The target was a transposase from Micrococcales, or possibly one domain of it, and the binder was an 82-residue minibinder.

Target sequence: MADYRLILSLLVQDYSYREIEAMAHCSHRAIAKARTVADTRGLSTKPEVEALSADALDQLFTDGRKSGDTDFVPIDVDAVIKARIGRKKPPLKVLWARYLNIPAPTPSTRHYRYERFCQIIAEHVRTHDLTEYLEV

Starting binder sequence: SSASEEIVLAVFEIYFEILVDLLELSASGDSNFSDYELDEMYYEFEDFIDYLEENGDVSEEVISEFEEMLEEFEELIYELKQ

Modelled complex:
């Protein structure tokens, strides 16, 4: 687990993401999560961060990314990448249009908008070992 | 190029296309994300290049192509955010 107290402390002291990565040994994703928490809760100073109890920190960083509707048609990111290998490389907007045509499994299941479709692919690519795409 | 380089290149081309599309949405005011989130994605692109230099079987030529993409994106930021 990332040291979110340290990350928050460094963020409110205006350290850059690169400096925070080096100092806290964390990913940009952990820093971005901490930035969102700081903005949402109005944490702007080191004393405010240091005043947080361990329980408060744990509650703030429990998986809040699932706070909205949870039912989205999943994106097959590997299929997107494989479609872009080779001579005919459909643009991402074409691949998104194909994604929109996948039937929703329930009436409450929705498709991601293009903006979110792109963000999810980028996150997947960054966090996965490229050897997973090579299939030895 | 080798099969591994084709996959790495495809992944980077996808990431670059994503960065450009999201930047254009942000610049036009049509996005639901902040400039902060776009900066996050830019730094993730830089981190990805660093990981490939440390761990990947990619040529110096491929790394140079990725660095050129990064420079083009930086120029586009300047043009669209001014």
């Amino acid at each position: 687990m990332a040291d979110y107290r340290l990350i928050l402390s460094l963020l409110v002291q205006d350290y850059s993401y690169r400096e925070i990565e080096a100092m806290a040994h964390c990913s940009h994703r952990a820093i971005a999560k901490a930035r969102t928490v700081a903005d949402t809760r109005g944490l702007s100073t080191k004393p405010e961060v240091e005043a947080l109890s361990a329980d408060a920190l744990d509650q703030l960083f429990t998986d809040g990314r699932k706070s909205g509707d949870t039912d989205f048609v999943p994106i097959d990111v590997d299929a997107v990448i494989k479609a872009r290998i080779g001579r005919k490389k459909p643009p991402l907007k074409v691949l998104w249009a194909r994604y929109l045509n996948i039937p929703a499994p329930t009436p409450s299941t929705r498709h991601y908008r293009y903006e979110r479709f792109c963000q999810i692919i980028a996150e997947h690519v960054r966090t996965h070992d490229l050897t997973e795409y090579l299939e030895v | 190029s080798s099969a591994s380089e084709e996959i790495v290149l495809a992944v980077f081309e996808i990431y670059f296309e994503i960065l450009v599309d999201l930047l254009e949405l942000s610049a036009s005011g049509d996005s639901n994300f902040s400039d902060y989130e776009l900066d996050e994605m830019y730094y993730e692109f830089e981190d990805f290049i660093d990981y490939l230099e440390e761990n990947g079987d990619v040529s110096e030529e491929v790394i140079s192509e990725f660095e050129e993409m990064l420079e083009e994106f930086e120029e586009l930021i300047y043009e669209l955010k001014q």

The site was largely helical. Binder helix 1 lay along hydrophobic target residues, including I81, L92, C118, A122, L130 and L134, with target R84, K89 and Y114 as polar partners. A binder loop met target E115, and helix 2 reached target R126. All structures and effects were computed, and none was measured in an experiment. Each trial mutated the best binder so far, called the parent.

Trial 1 combined S4→D + E13→P + Y15→Q + D47→F. Binder S4 had rested on target L134, E13 had paired with target K89 and Y15 had lain against target A122, while D47 had no stable partner. With these mutations, the binder was expected to bind far less tightly. No reliable pose emerged. Proline may have disrupted helix 1, but its effect could not be separated from the others.

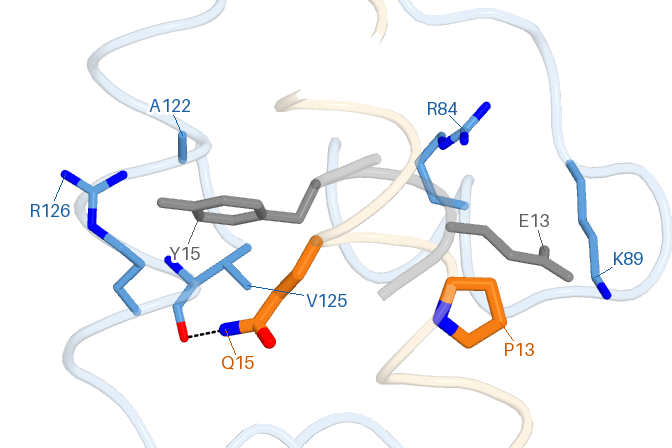
Binder Y15→Q and E13→P near target R84, K89, A122 and R126, with old side chains in gray, new ones in orange and target residues in blue. The close-ups each come from a single predicted structure, whose polar contacts are dashed; the text goes by what most predictions agree on, which may be fewer bonds.

Trial 2 made S4→E + M41→S, replacing the serine on target L134 and a methionine that grazed target A122. Predicted affinity declined from that of the parent. Binder E4 touched target T131 and L134, but S41 had no steady contact, and the loop lost interactions with target E115, which may have outweighed the gain.

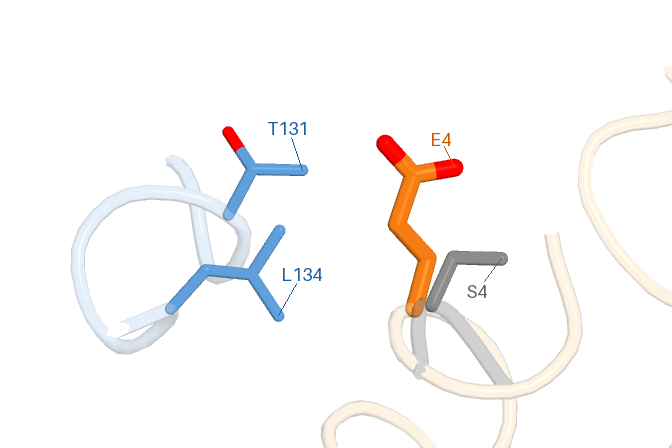
Binder S4→E beside target T131 and L134, with the old binder overlaid on the new pose.

Trial 3 introduced E17→R + M41→Q. Binder E17 had formed a salt bridge with target R84 and both packed against target L92 and hydrogen-bonded to its backbone; M41 had only brushed target A122. Set against the parent, the variant was far inferior in predicted binding. It could not be placed with confidence. Repulsion between the new arginine and target R84 was a plausible cause.

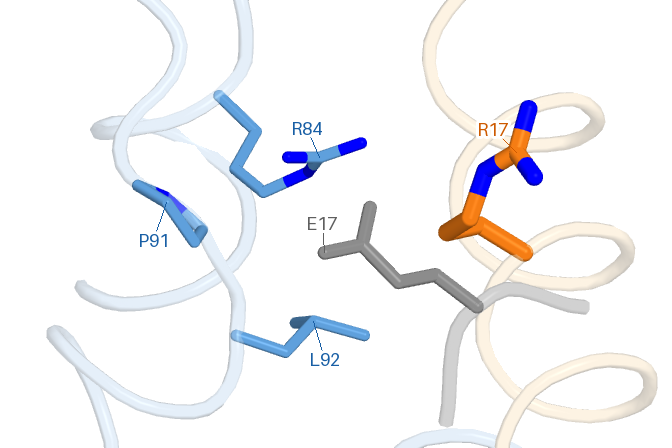
Binder E17→R near target R84, P91 and L92.

Trial 4 tested V11→I, at a valine lying against target I81, V125 and L130. For this variant, predicted affinity held about steady. The isoleucine exchanged target I81 for Y133, and binder S4 left target L134. One hydrophobic contact apparently substituted for another, and the parent was retained.

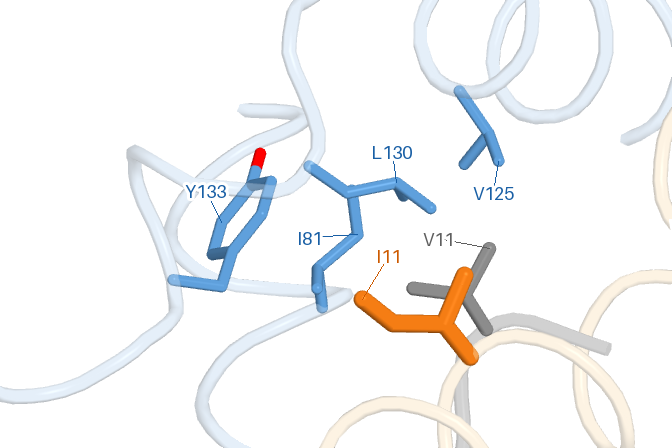
Binder V11→I among target I81, V125, L130 and Y133.

Trial 5 paired N32→K + E37→T. The backbone of binder N32 had hydrogen-bonded to target E115, whereas E37 had no consistent partner. The variant was expected to bind less tightly. Binder K32 only grazed target E115, and T37 only grazed target Q119, although binder S31 gained a hydrogen bond to E115. An opposite charge near this glutamate evidently did not guarantee a salt bridge.

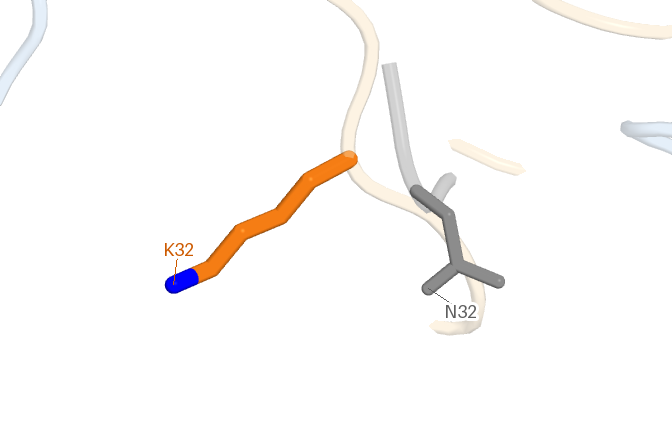
Binder N32→K, with the old binder overlaid on the new pose and no target residue close enough to draw.

Trial 6 made A3→M + Y15→W, at an alanine just reaching target L134 and the tyrosine on target A122. Predicted affinity fell far below the parent's. No dependable pose was obtained. Tryptophan may have fitted poorly against the target helix, though the methionine could also have contributed.

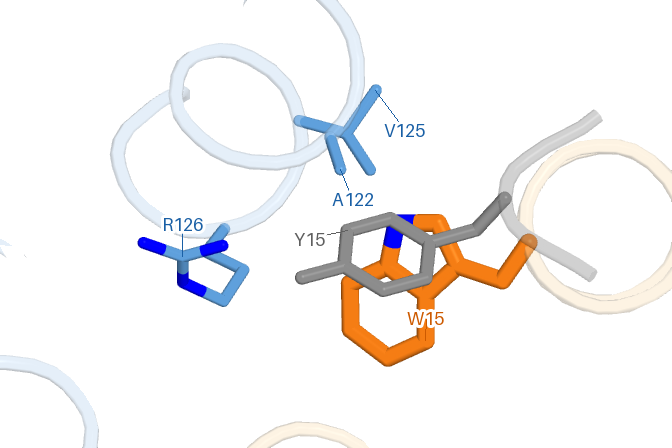
Binder Y15→W near target A122, V125 and R126.

Trial 7 introduced I7→V + I18→L. Binder I7 had packed against target Y133 and L134, and I18 against target L92, C118, I121 and A122. Compared with the parent, the variant was superior in predicted binding, and it became the new parent. L18 kept the same partners, while V7 made only light contact. The pose shifted, bringing binder Y15 onto target V125, F48 onto target R126 and S31 into a hydrogen bond with target E115, at the cost of some helix 1 packing. The pair may have let the helices seat better, but neither mutation was tested alone.

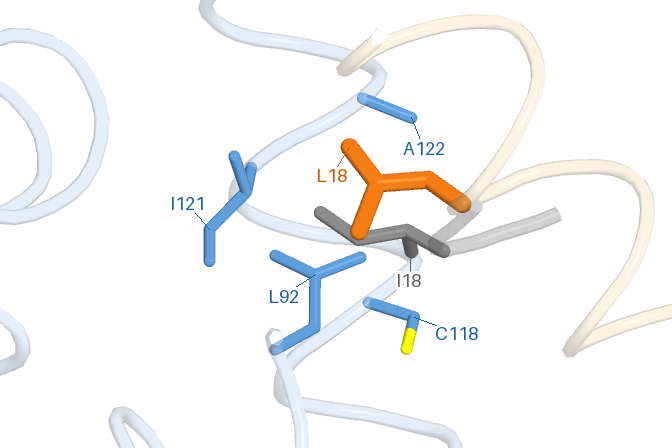
Binder I18→L among target L92, C118, I121 and A122.

Trial 8 tested E40→K, at a helix 2 glutamate without a steady target contact. Predicted affinity declined sharply. The lysine lay close to target R35, and binder Y51 lost its hold on target L130. Charge repulsion was the likely cause, suggesting that charge mattered even at a position with no stable partner.

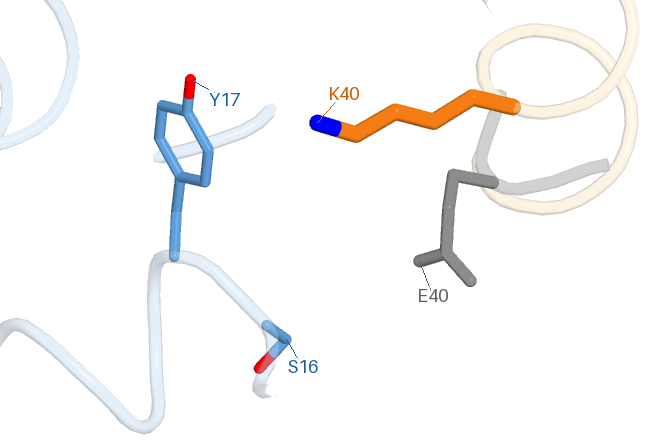
Binder E40→K near target S16 and Y17.

Trial 9 made E44→G, removing a side chain that packed against target R126 and formed a salt bridge with it. The binder was expected to bind less tightly. Glycine scarcely reached the arginine. Loss of the ion pair probably explained the decline, perhaps together with glycine's low helix propensity.

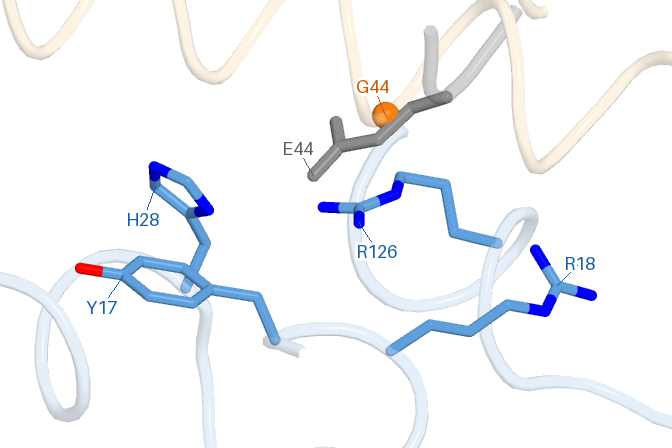
Binder E44→G with target Y17, R18, H28 and R126.

Trial 10 tested I14→L, at an isoleucine resting on target I81 and R84. Predicted affinity improved over the parent's, and the mutation was carried forward. Leucine kept both partners, while binder V11 lost target L130 and E13 lost its salt bridge to target K89. The contacts did not explain the gain.

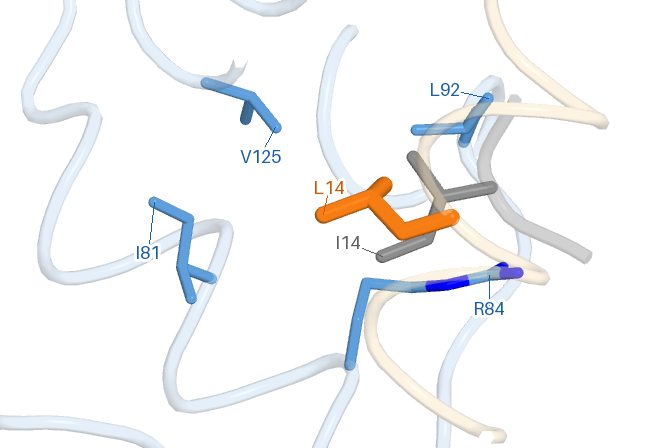
Binder I14→L among target I81, R84, L92 and V125.

Trial 11 combined S31→H + D47→W. Binder S31 had hydrogen-bonded to target E115, and D47 had no lasting contact. Against the parent, predicted binding was far inferior. Binder H31 only brushed target Q119, while W47 settled on target H28. Packing was also lost between binder D21 and target Y114 and between binder F48 and target V125. The missing loop hydrogen bond or the added bulk could have been responsible.

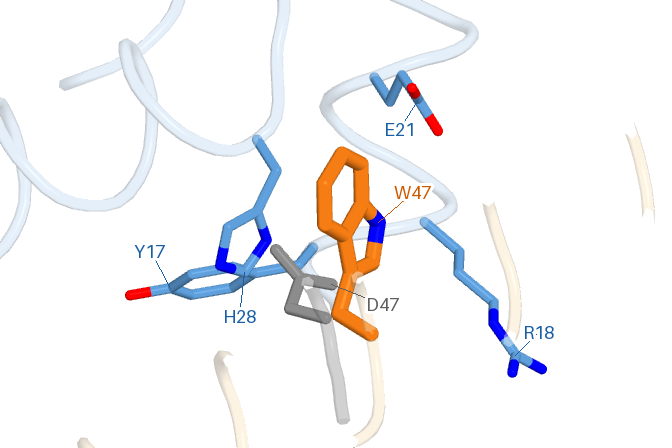
Binder D47→W near target Y17, R18, E21 and H28, with the old binder overlaid on the new pose.

Trial 12 introduced A3→R + A10→M + Y36→L + Y43→F. In the parent, binder A3 packed on target L134 and shared a backbone hydrogen bond with it, A10 touched target I85, and neither tyrosine had a steady partner. Predicted affinity improved, and all four mutations were kept. Binder M10 reached both target I85 and K89, R3 grazed target V136, and L36 and F43 made no stable contact. Binder V7 and V11 also gained packing. Broader hydrophobic coverage by helix 1 may have helped, although no single mutation could be credited.

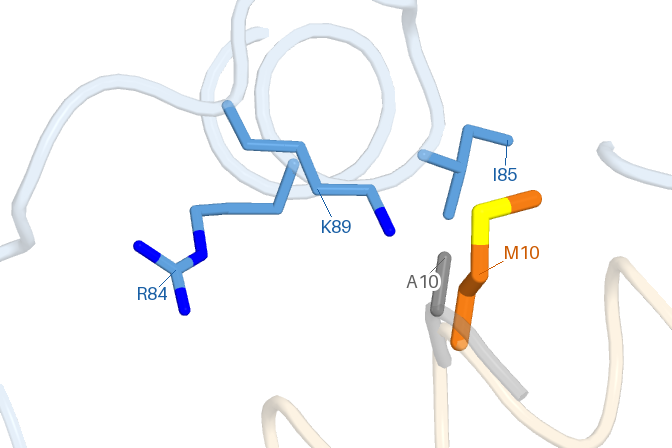
Binder A10→M beside target R84, I85 and K89.

Trial 13 tested E17→F alone, replacing the glutamate that paired with target R84 and lay against target L92. The binder was expected to bind much less tightly. Phenylalanine made only marginal contact with either, and a restored salt bridge between binder E13 and target K89 did not compensate. Consistent with trial 3, this pointed to a need for the carboxylate at position 17.

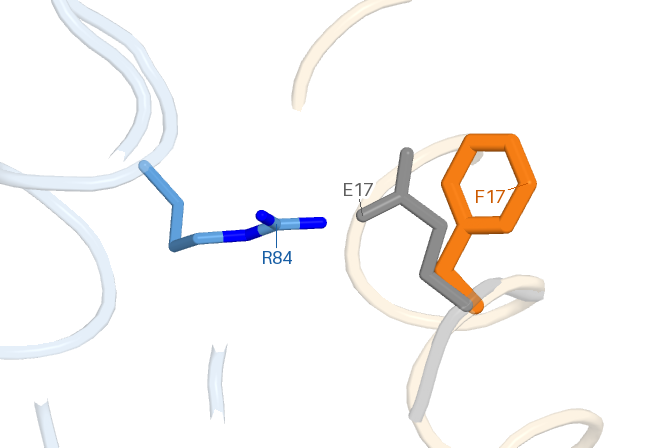
Binder E17→F beside target R84, with the old binder overlaid on the new pose.

Trial 14 made V11→I + G56→Y. Binder V11 had packed against target V125 and L130, and the loop glycine had no steady contact. Predicted affinity rose above the parent's, and both mutations were adopted. Binder I11 lay against target L130 and Y133. Y56 hydrogen-bonded to target D129 and the backbone of L130, and packed against L130 and L134. Because V11→I had been neutral in an earlier parent, the tyrosine was the likelier source of the gain, with its ring and hydroxyl suiting this mixed surface.

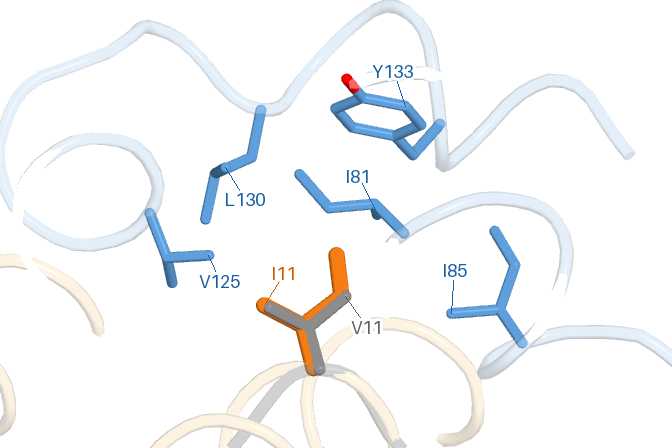
Binder V11→I among target I81, I85, V125, L130 and Y133, with the old binder overlaid on the new pose.

Trial 15 combined V8→Y + L18→F. Binder V8 had touched target L134, and L18 had sat among target L92, C118, I121 and A122. The variant was far inferior to the parent in predicted binding. Y8 added contact with target L130, but F18 lost target A122 and the pose shifted. Binder V7, M10 and E17 lost packing against target I85, K89 and L92, respectively. One or both rings probably pushed helix 1 out of place.

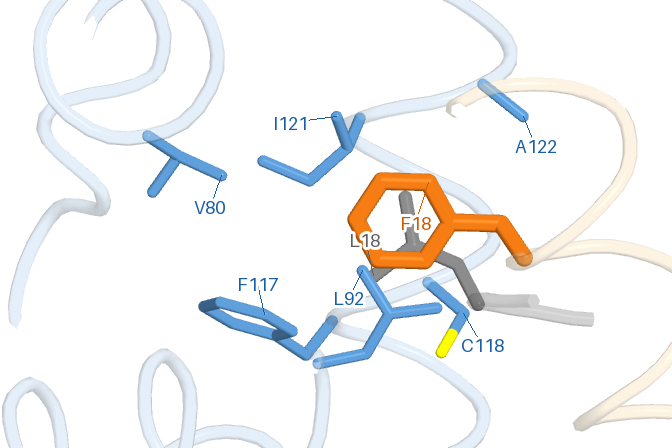
Binder L18→F among target L92, F117, C118, I121 and A122.

Trial 16 tested I11→L, at the isoleucine on target L130 and Y133. Predicted affinity was essentially unchanged, and the parent stood. Leucine traded target Y133 for I85, which binder V7 no longer touched. The position appeared to accept several branched aliphatic side chains.

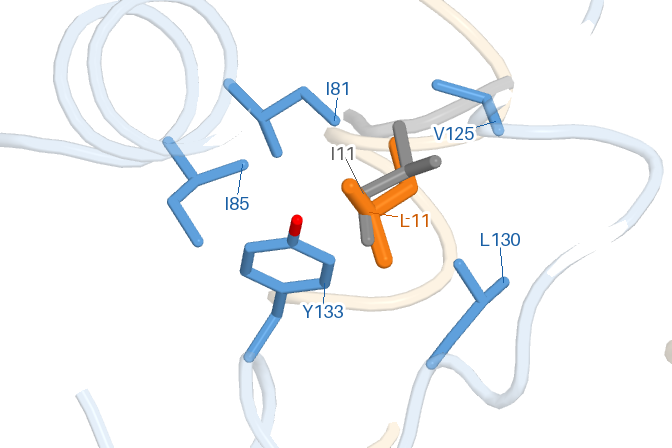
Binder I11→L among target I81, I85, V125, L130 and Y133.

Trial 17 introduced I11→L + E17→K + D21→E + E44→D. Binder I11 had packed on target L130 and Y133, E17 and E44 had paired with target R84 and R126, and D21 had hydrogen-bonded to target Y114. The binder was expected to bind far less tightly, and no credible pose was found. Since I11→L alone was neutral, the charged positions were implicated. Lysine facing target R84 was the main suspect, though the altered lengths of the two acids may also have mattered.

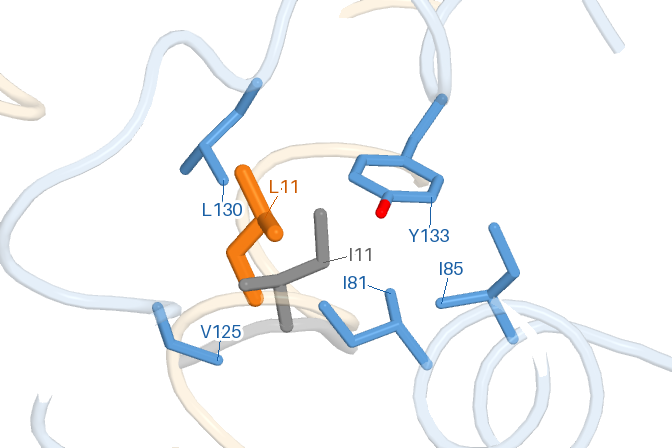
Binder I11→L among target I81, I85, V125, L130 and Y133, with the variant overlaid on the earlier design's pose.

The best design overall came from trial 14 and carried A3→R + I7→V + A10→M + V11→I + I14→L + I18→L + Y36→L + Y43→F + G56→Y. It was predicted to bind far better than the starting design, with a confidently modelled interface.

Final binder sequence: SSRSEEVVLMIFELYFELLVDLLELSASGDSNFSDLELDEMYFEFEDFIDYLEENYDVSEEVISEFEEMLEEFEELIYELKQ

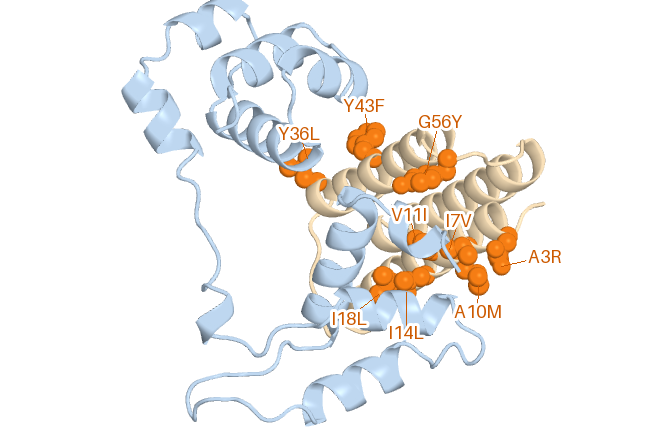
The final complex, with the target in pale blue, the binder in pale orange and side chains that differ from the start as orange spheres.

Overall, the predictions favored an aliphatic face on binder helix 1: leucine at 14 against target I81 and R84, leucine at 18 among target L92, C118, I121 and A122, and valine, isoleucine or leucine at 11 near target L130. The best design supplemented these with V7 and M10 on target I85, and Y15 along target A122, V125 and R126. Binder Y56 extended the interface to target D129, L130 and L134.

Around this core, the predictions favored acids facing the target's arginines: binder E17 at R84, E44 at R126, and E40, which paired with R29 in the final model. Hydrogen bonds from binder D21 to target Y114 and from binder S31 to target E115 were also retained. The clearest changes to avoid were loss of the glutamate at 17 or 44 and a positive charge at 40. Proline within helix 1, replacement of Y15 or S31, and aromatic residues at 8, 18 or 47 appeared only in disfavored combinations, so the case against each was less certain.